An arginine, set between an aspartate and a threonine in a short loop, stood out on the surface examined here, with a short helix and several strands nearby. The target was a DUF4926 domain-containing protein from Oxalobacteraceae, possibly just one domain of it, and the binder was an antibody Fv. All structures and outcomes below came from a structure prediction model, and none was tested experimentally.

Target sequence: MKFEQYDVVRLKGLHMQVRDHADEFNLRLPVAGDVATIVEVYSKPPGYVLECSDRTGITQWLIAFGPDDVELELVE

Starting heavy and light chains: VH: EVQLVQSGAEVKKPGESLRISCKGSGYTFTIYSIEWVRQMPGKGLEWMGDIYTVLSDTNYSPSFQGHVTISADKSISTAYLQWSSLKASDTAMYYCARHKMRPHEVEHYWGQGTLVTVSS VL: DIVMTQTPLSLPVTPGEPASISCKSSQSLDYGGKDFSFLTWYLQKPGQSPQLLIYWASIRFSGVPDRFSGSGSGTDFTLKISRVEAEDVGVYYCQNLKSGVRTFGQGTKLEIK

Folding the sequences together gives this model.
């Protein structure tokens, strides 16, 4: 996998329709430009669990992505 | 275990500069905002501002905009509150805090406070 | 900015009696389409840092005794203590978490008569 757990990434593009997982975790849908943290990396199948919080620490969404679902870049 | 440890008490004169610190440990510093809160002697809590540490993106209460500078050094997991020229009215206890809010889970931690005394 | 107004500002209580603290916001703290409000309650005991009591207006933080309860929605929120104990002395604050400026209420000083 290109990215590691706890890397901070920006969503450059979304290549799938994203649905809310149970509403208790998601206040809104992801959009390109969002900054998120990789909270989990998995290999079977390959993918990332991403968490986006607002600047004050309130989680906006927490969603699992496959490697082709999203285009990511590392935030330095 | 999560901790926010603040720098020690300060006694200063008006016109002097000061930077106080808040060091985080036991968590991934860069994925949380650090807030600063003032409490003047005998008074209530006042939210001063925060910093989203990964982007160094700051936000200030209008009452504190231009009066203080909030910053961070993510390589040492430390947030700062800084004055370029202290006033006697800056005498207060200063707390740092951080939080993470999910619908069914919260993390919320406060530092121990830094007493700043500004007097002639 | 959202203004947070607490009443009363001073609350003398006899041990064992109930206490109630009101917090009102100048704008709704509810999130549309979700069943929770962006309001948090803290207690600051004498000489200590503030500590979290209630989040999302009504959910007790881990380790907080069940005599503390929070309620309310929209602009009106209440913190209740069913039976005040000596250890509950201190200043209680509500805080708005909805806006980018995270304003506190003025505080309610709870003290033993």

Numbering ran sequentially along each chain, with no antibody scheme applied. Each variant was made from the best design so far, the incumbent, and compared with it. The first incumbent was the starting design, which the model could not place reliably on the target.

## Variant 1

Heavy S33->E / R102->K / P103->L / H104->F was predicted to be harmful. It put an acid in CDR-H1 and made CDR-H3 more hydrophobic, removing a proline that restricted the backbone. Neither design had a dependable placement, so contacts could not explain the loss.

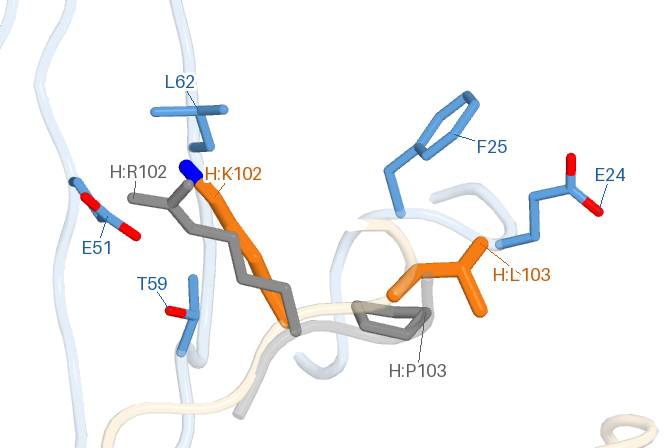
Heavy R102->K / P103->L near target E24, F25, E51, T59 and L62, with old side chains in gray, new ones in orange and target residues in blue. Here and below, any dashes link polar atoms that lie close in one sampled model; the description keeps to bonds found in a majority of the models.

## Variant 2

With heavy T28->V / S33->G, predicted affinity stayed about the same. Both mutations removed a hydroxyl from CDR-H1, valine keeping threonine's branched shape and glycine leaving no side chain. The binding mode remained uncertain, and the starting design stayed the incumbent.

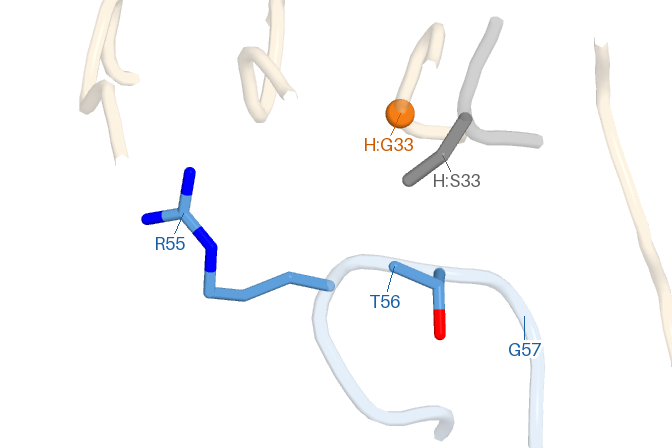
Heavy S33->G with target R55, T56 and G57.

## Variant 3

Heavy D57->E / M101->L decreased predicted affinity. Both changes were conservative: a longer acid in CDR-H2 and a branched hydrophobic side chain for a flexible one in CDR-H3. There were no trustworthy contacts to say why the pair fared worse.

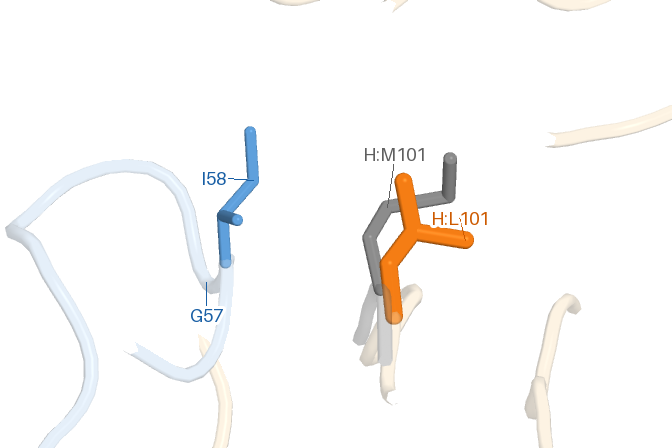
Heavy M101->L beside target G57 and I58.

## Variant 4

The combination heavy Y52->Q / L55->G / light Y31->F / R102->G was predicted to be harmful. It stripped an aromatic ring and a leucine from CDR-H2, a hydroxyl from CDR-L1 and a positive charge from CDR-L3. Less surface to bury may have mattered, but no reliable complex supported that inference.

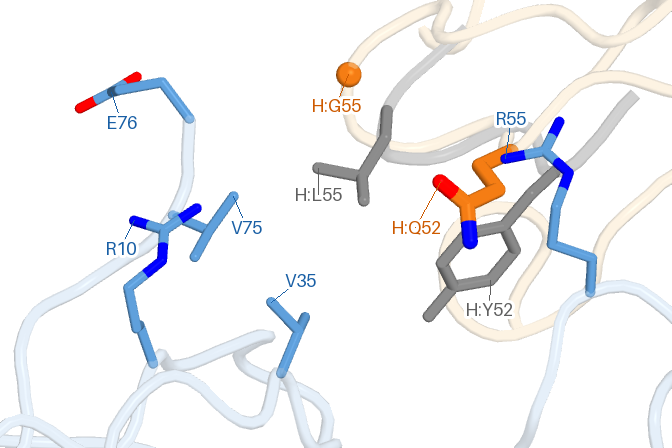
Heavy Y52->Q / L55->G with target R10, V35, R55, V75 and E76.

## Variant 5

Predicted affinity fell with heavy D57->N / light F36->Y. The first mutation neutralized a CDR-H2 acid at almost the same size, and the second added a hydroxyl to a CDR-L1 ring. The antibody's position was still unresolved, leaving the decline unexplained.

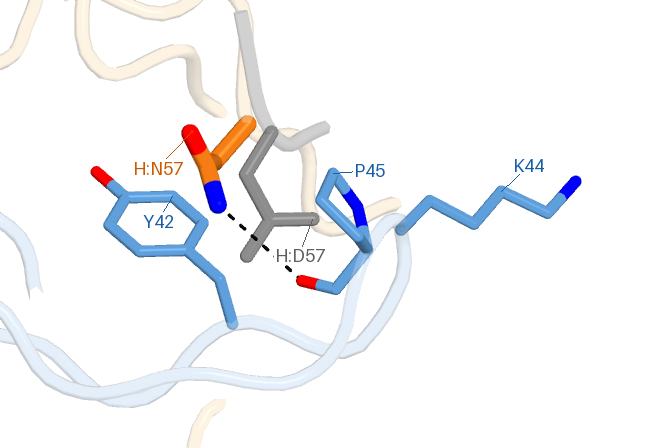
Heavy D57->N near target Y42, K44 and P45, with the old binder laid onto the new pose.

## Variant 6

Heavy N59->T / light F38->L was predicted to be harmless, though it brought no gain. An amide in CDR-H2 became a small hydroxyl-bearing side chain, and a CDR-L1 ring became aliphatic. No clear interface emerged, and neither mutation was kept.

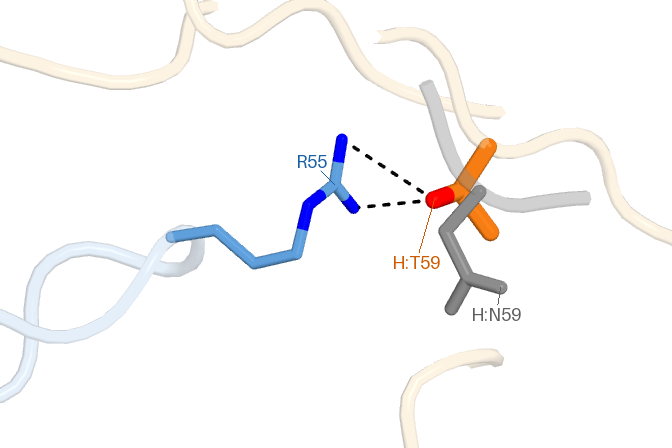
Heavy N59->T next to target R55.

## Variant 7

For heavy D50->P / L55->D / R102->S / light L97->F, predicted affinity decreased. Proline removed a backbone hydrogen-bond donor at the start of CDR-H2, an acid replaced that loop's leucine, CDR-H3 lost a positive charge, and CDR-L3 gained a ring. Any of these could have been costly, and the uncertain model did not distinguish them.

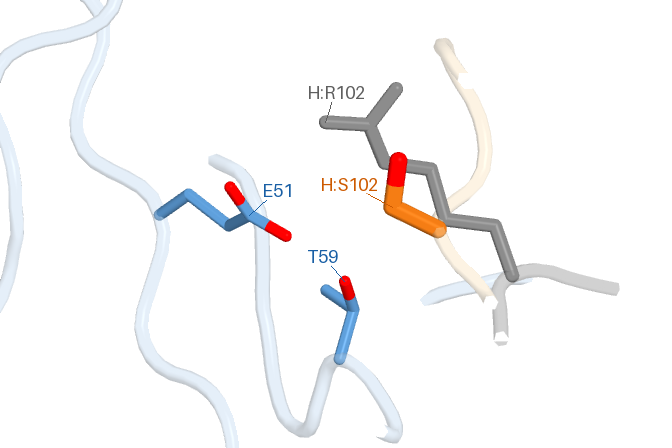
Heavy R102->S with target E51 and T59.

## Variant 8

Two CDR-L1 mutations, light K34->S / F38->Y, were predicted to be harmful. Serine lacked lysine's reach and charge, which might matter against an acidic target, while tyrosine made the ring more polar. With neither design convincingly docked, that reading was speculative.

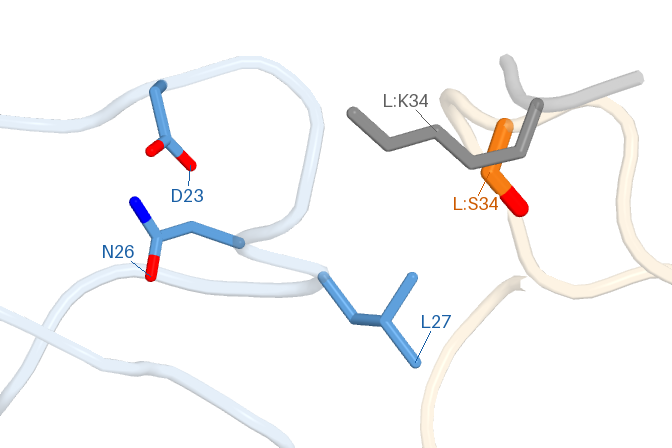
Light K34->S near target D23, N26 and L27.

## Variant 9

Heavy T28->V / I31->Q / N59->Y / light Y31->D left predicted affinity roughly unchanged. CDR-H1 gained one hydrophobic side chain and lost another, CDR-H2 gained a ring, and CDR-L1 traded one for an acid. Since the complex was still ill-defined, the tie said little about tolerance at these positions.

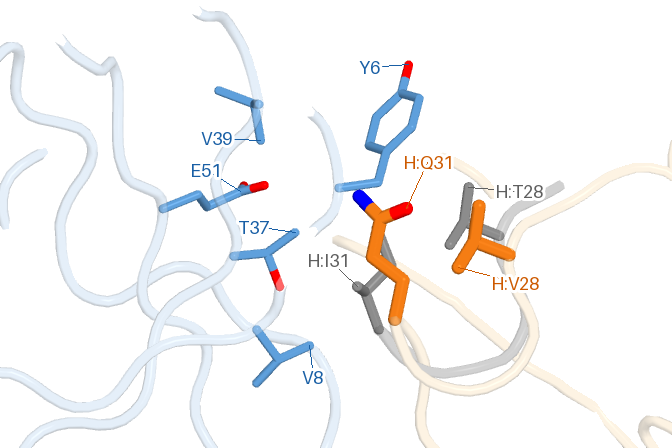
Heavy I31->Q / T28->V with target Y6, V8, T37, V39 and E51.

## Variant 10

A decrease in predicted affinity followed heavy S33->D / D50->E. The pair added an acid to CDR-H1 and lengthened one in CDR-H2. As in variant 1, a negative charge at heavy 33 accompanied a loss, but it was never tried alone and no firm contacts were available to implicate it.

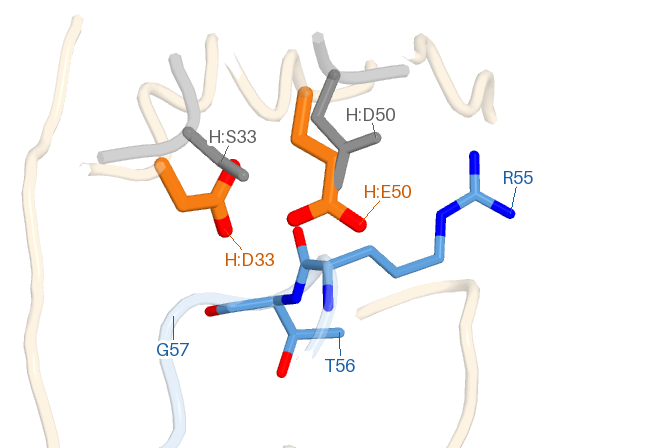
Heavy S33->D / D50->E beside target R55, T56 and G57.

## Variant 11

Heavy Y52->F / K100->A / light Y31->D / F38->Y was predicted to be harmful. Besides removing a hydroxyl from CDR-H2 and adding one to CDR-L1, it deleted a CDR-H3 lysine and introduced an acid. The shift toward negative charge may have suited the acidic target poorly, though the placement was too doubtful to tell.

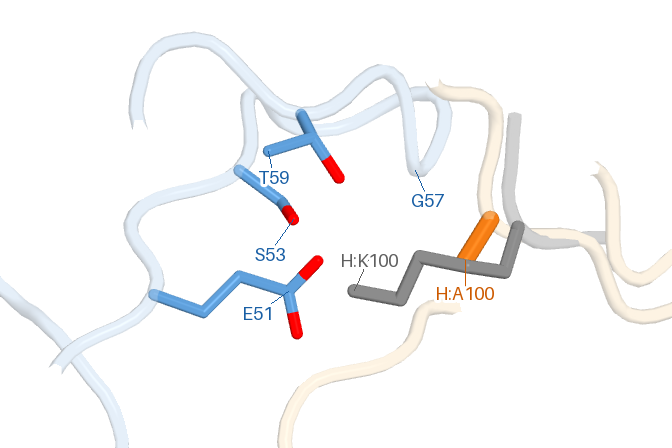
Heavy K100->A with target E51, S53, G57 and T59.

## Variant 12

Predicted affinity dropped with heavy D57->E / M101->L / H104->N / light K34->S. This repeated variant 3 while also replacing a CDR-H3 histidine with a smaller amide and shortening the CDR-L1 lysine. Again there was no credible interface to interpret, and the starting design remained the incumbent.

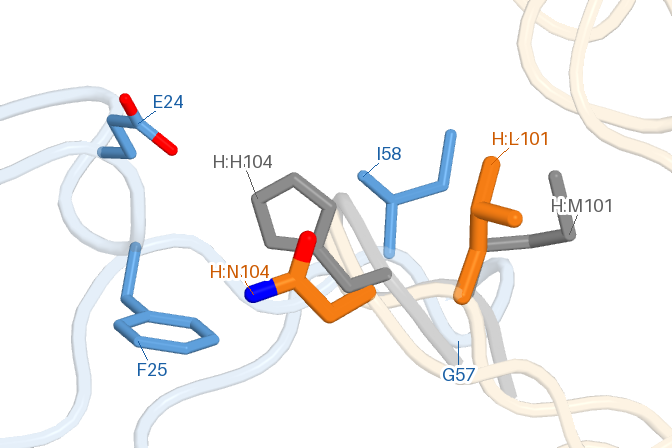
Heavy M101->L / H104->N near target E24, F25, G57 and I58.

## Variant 13

Heavy D57->E / P103->V / light F36->L / R102->K was predicted to be helpful, and it became the incumbent. Where the old residues had no dependable contacts, the antibody now settled into a defined position. Heavy V103 in CDR-H3 nestled against target F25, N26 and L27, and light L36 in CDR-L1 just grazed L27. On the arginine loop, heavy E57 in CDR-H2 made a backbone hydrogen bond with target R55, and light K102 in CDR-L3 rested against T56.

Valine plausibly suited the hydrophobic patch of target F25 and L27, and losing proline may have let CDR-H3 adjust. Yet leucine at heavy 103 and glutamate at heavy 57 had both appeared in losing combinations, so the gain could be assigned only to the whole set.

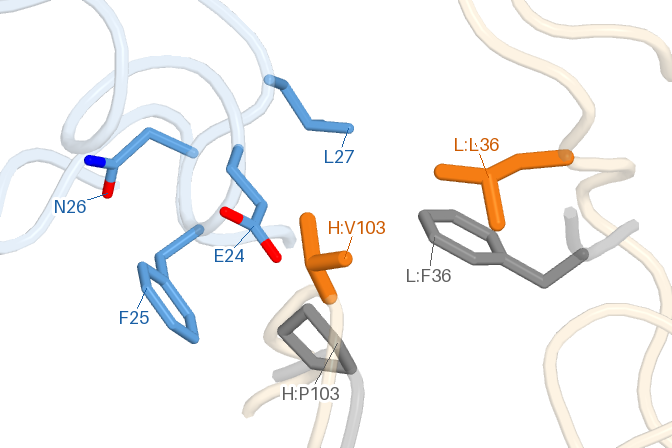
Heavy P103->V / light F36->L with target E24, F25, N26 and L27.

## Variant 14

Light K34->E / W56->Y decreased predicted affinity. In the incumbent, light K34 formed a salt bridge with target D23, hydrogen-bonded to the backbone of D23 and N26, and leaned on L27. Light W56 in CDR-L2 covered target L27 and I58.

After the mutations, the model could no longer place the antibody reliably. Glutamate would be expected to repel D23 and could not donate lysine's hydrogen bonds, while tyrosine offered less hydrophobic surface than tryptophan. Either could have contributed, and both were discarded.

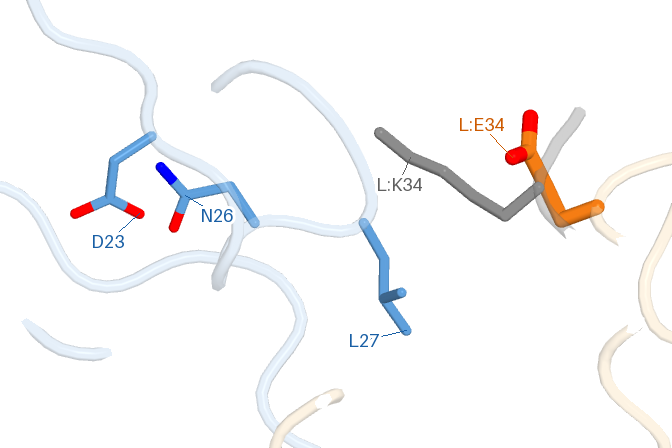
Light K34->E beside target D23, N26 and L27.

## Variant 15

Heavy S33->Q / Y52->R / light L36->I / G100->D was predicted to be harmless, with no real improvement. Heavy S33 had hydrogen-bonded to the backbone of target R55. The longer glutamine kept that bond, reached the backbone of T56 and G57 as well, and lay against T56. Heavy R52 retained tyrosine's hydrogen bond to the target S53 backbone but lost the ring's packing against D54 and R55.

Light 36 and light 100 only brushed target L27 and R55, respectively, both before and after. The gain at heavy 33 may have been offset at heavy 52, and the incumbent stood.

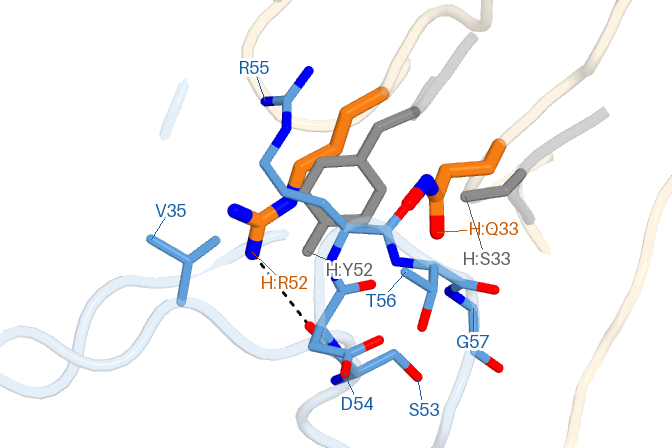
Heavy S33->Q / Y52->R with target V35, S53, D54, R55, T56 and G57.

## Variant 16

With heavy S33->N / H99->F, predicted affinity increased greatly, and both mutations were carried forward. Asparagine preserved serine's hydrogen bond to the target R55 backbone. In CDR-H3, heavy H99 had hydrogen-bonded to the backbone of target T56, whereas phenylalanine lay against T56 and G57. Elsewhere, heavy Y52 gained packing against target S53, and heavy R102 lost touch with L62.

Glycine leaves its backbone accessible to a flat ring, so snug nonpolar contact at target G57 may have been worth more than histidine's hydrogen bond. Neither mutation was tested alone, however, and asparagine may have shared in the gain.

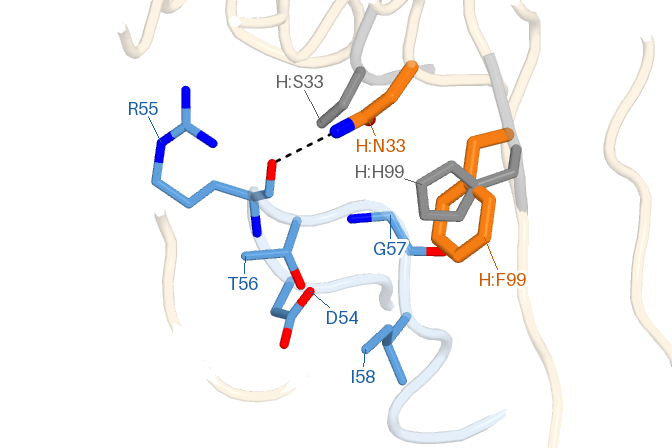
Heavy S33->N / H99->F beside target D54, R55, T56, G57 and I58.

## Variant 17

Heavy M101->L / E107->D, both in CDR-H3, was predicted to be helpful and became the incumbent. Like methionine, leucine sat against target I58 while its main chain hydrogen-bonded to the main chain of G57 and T59. Neither acid at heavy 107 made a lasting target contact. Heavy K100 newly pressed against target S53.

A subtle reseating of the loop was possible, but these largely unchanged contacts did not explain the gain well. Heavy M101->L had also been part of unsuccessful variants 3 and 12, so any benefit probably depended on the surrounding sequence.

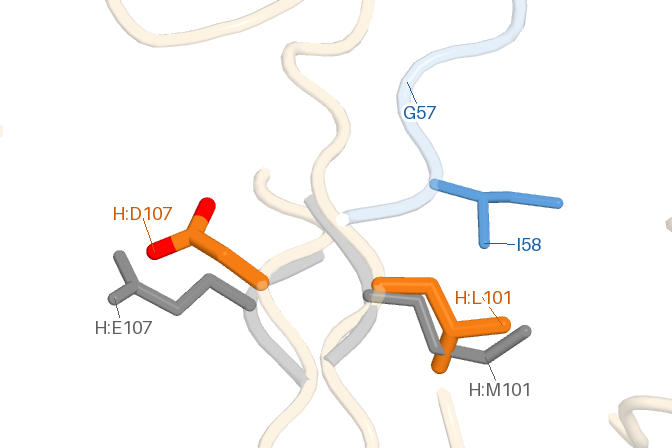
Heavy M101->L / E107->D with target G57 and I58.

## The resulting design

Variant 17 was the best overall, with a confidently modelled interface and far higher predicted affinity than the start. It carried heavy S33->N / D57->E / H99->F / M101->L / P103->V / E107->D / light F36->L / R102->K.

Final heavy and light chains: VH: EVQLVQSGAEVKKPGESLRISCKGSGYTFTIYNIEWVRQMPGKGLEWMGDIYTVLSETNYSPSFQGHVTISADKSISTAYLQWSSLKASDTAMYYCARFKLRVHEVDHYWGQGTLVTVSS VL: DIVMTQTPLSLPVTPGEPASISCKSSQSLDYGGKDLSFLTWYLQKPGQSPQLLIYWASIRFSGVPDRFSGSGSGTDFTLKISRVEAEDVGVYYCQNLKSGVKTFGQGTKLEIK

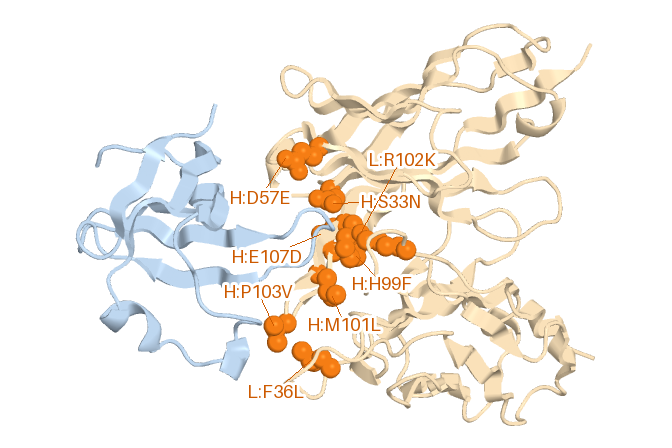
The whole final complex, with the target in pale blue, the binder in pale orange and side chains that differ from the start as orange spheres.

## What the target favored

The predictions favored a binder that engaged the backbone of the target loop from R55 to T59. Heavy N33 and light K102 supplied side-chain hydrogen bonds to the R55 and T56 backbone, and heavy L101 paired main chain to main chain with G57 and T59. Rings and hydrophobic side chains surrounded these bonds: heavy Y52 along target S53 to R55, heavy F99 on G57, and heavy L101 and light F38 on I58.

At target D23 to L27, the preferred design used a compact hydrophobic residue, heavy V103, alongside heavy H104, light Y31 and light K34, which hydrogen-bonded to the target backbone. Positive charges at heavy K100 and R102 formed salt bridges with target E51. At the strands, heavy T28 and I31 met target Y6, heavy V54 met V8, and heavy L55 met V35.

The predictions argued against an acid at heavy 33, replacing light K34, removing the charge at heavy 100 or 102, and giving up tyrosine at heavy 52, since no variant with these changes improved on its incumbent. Every mutation was tried in combination, and most before the antibody had a defined position, so these cautions were tentative.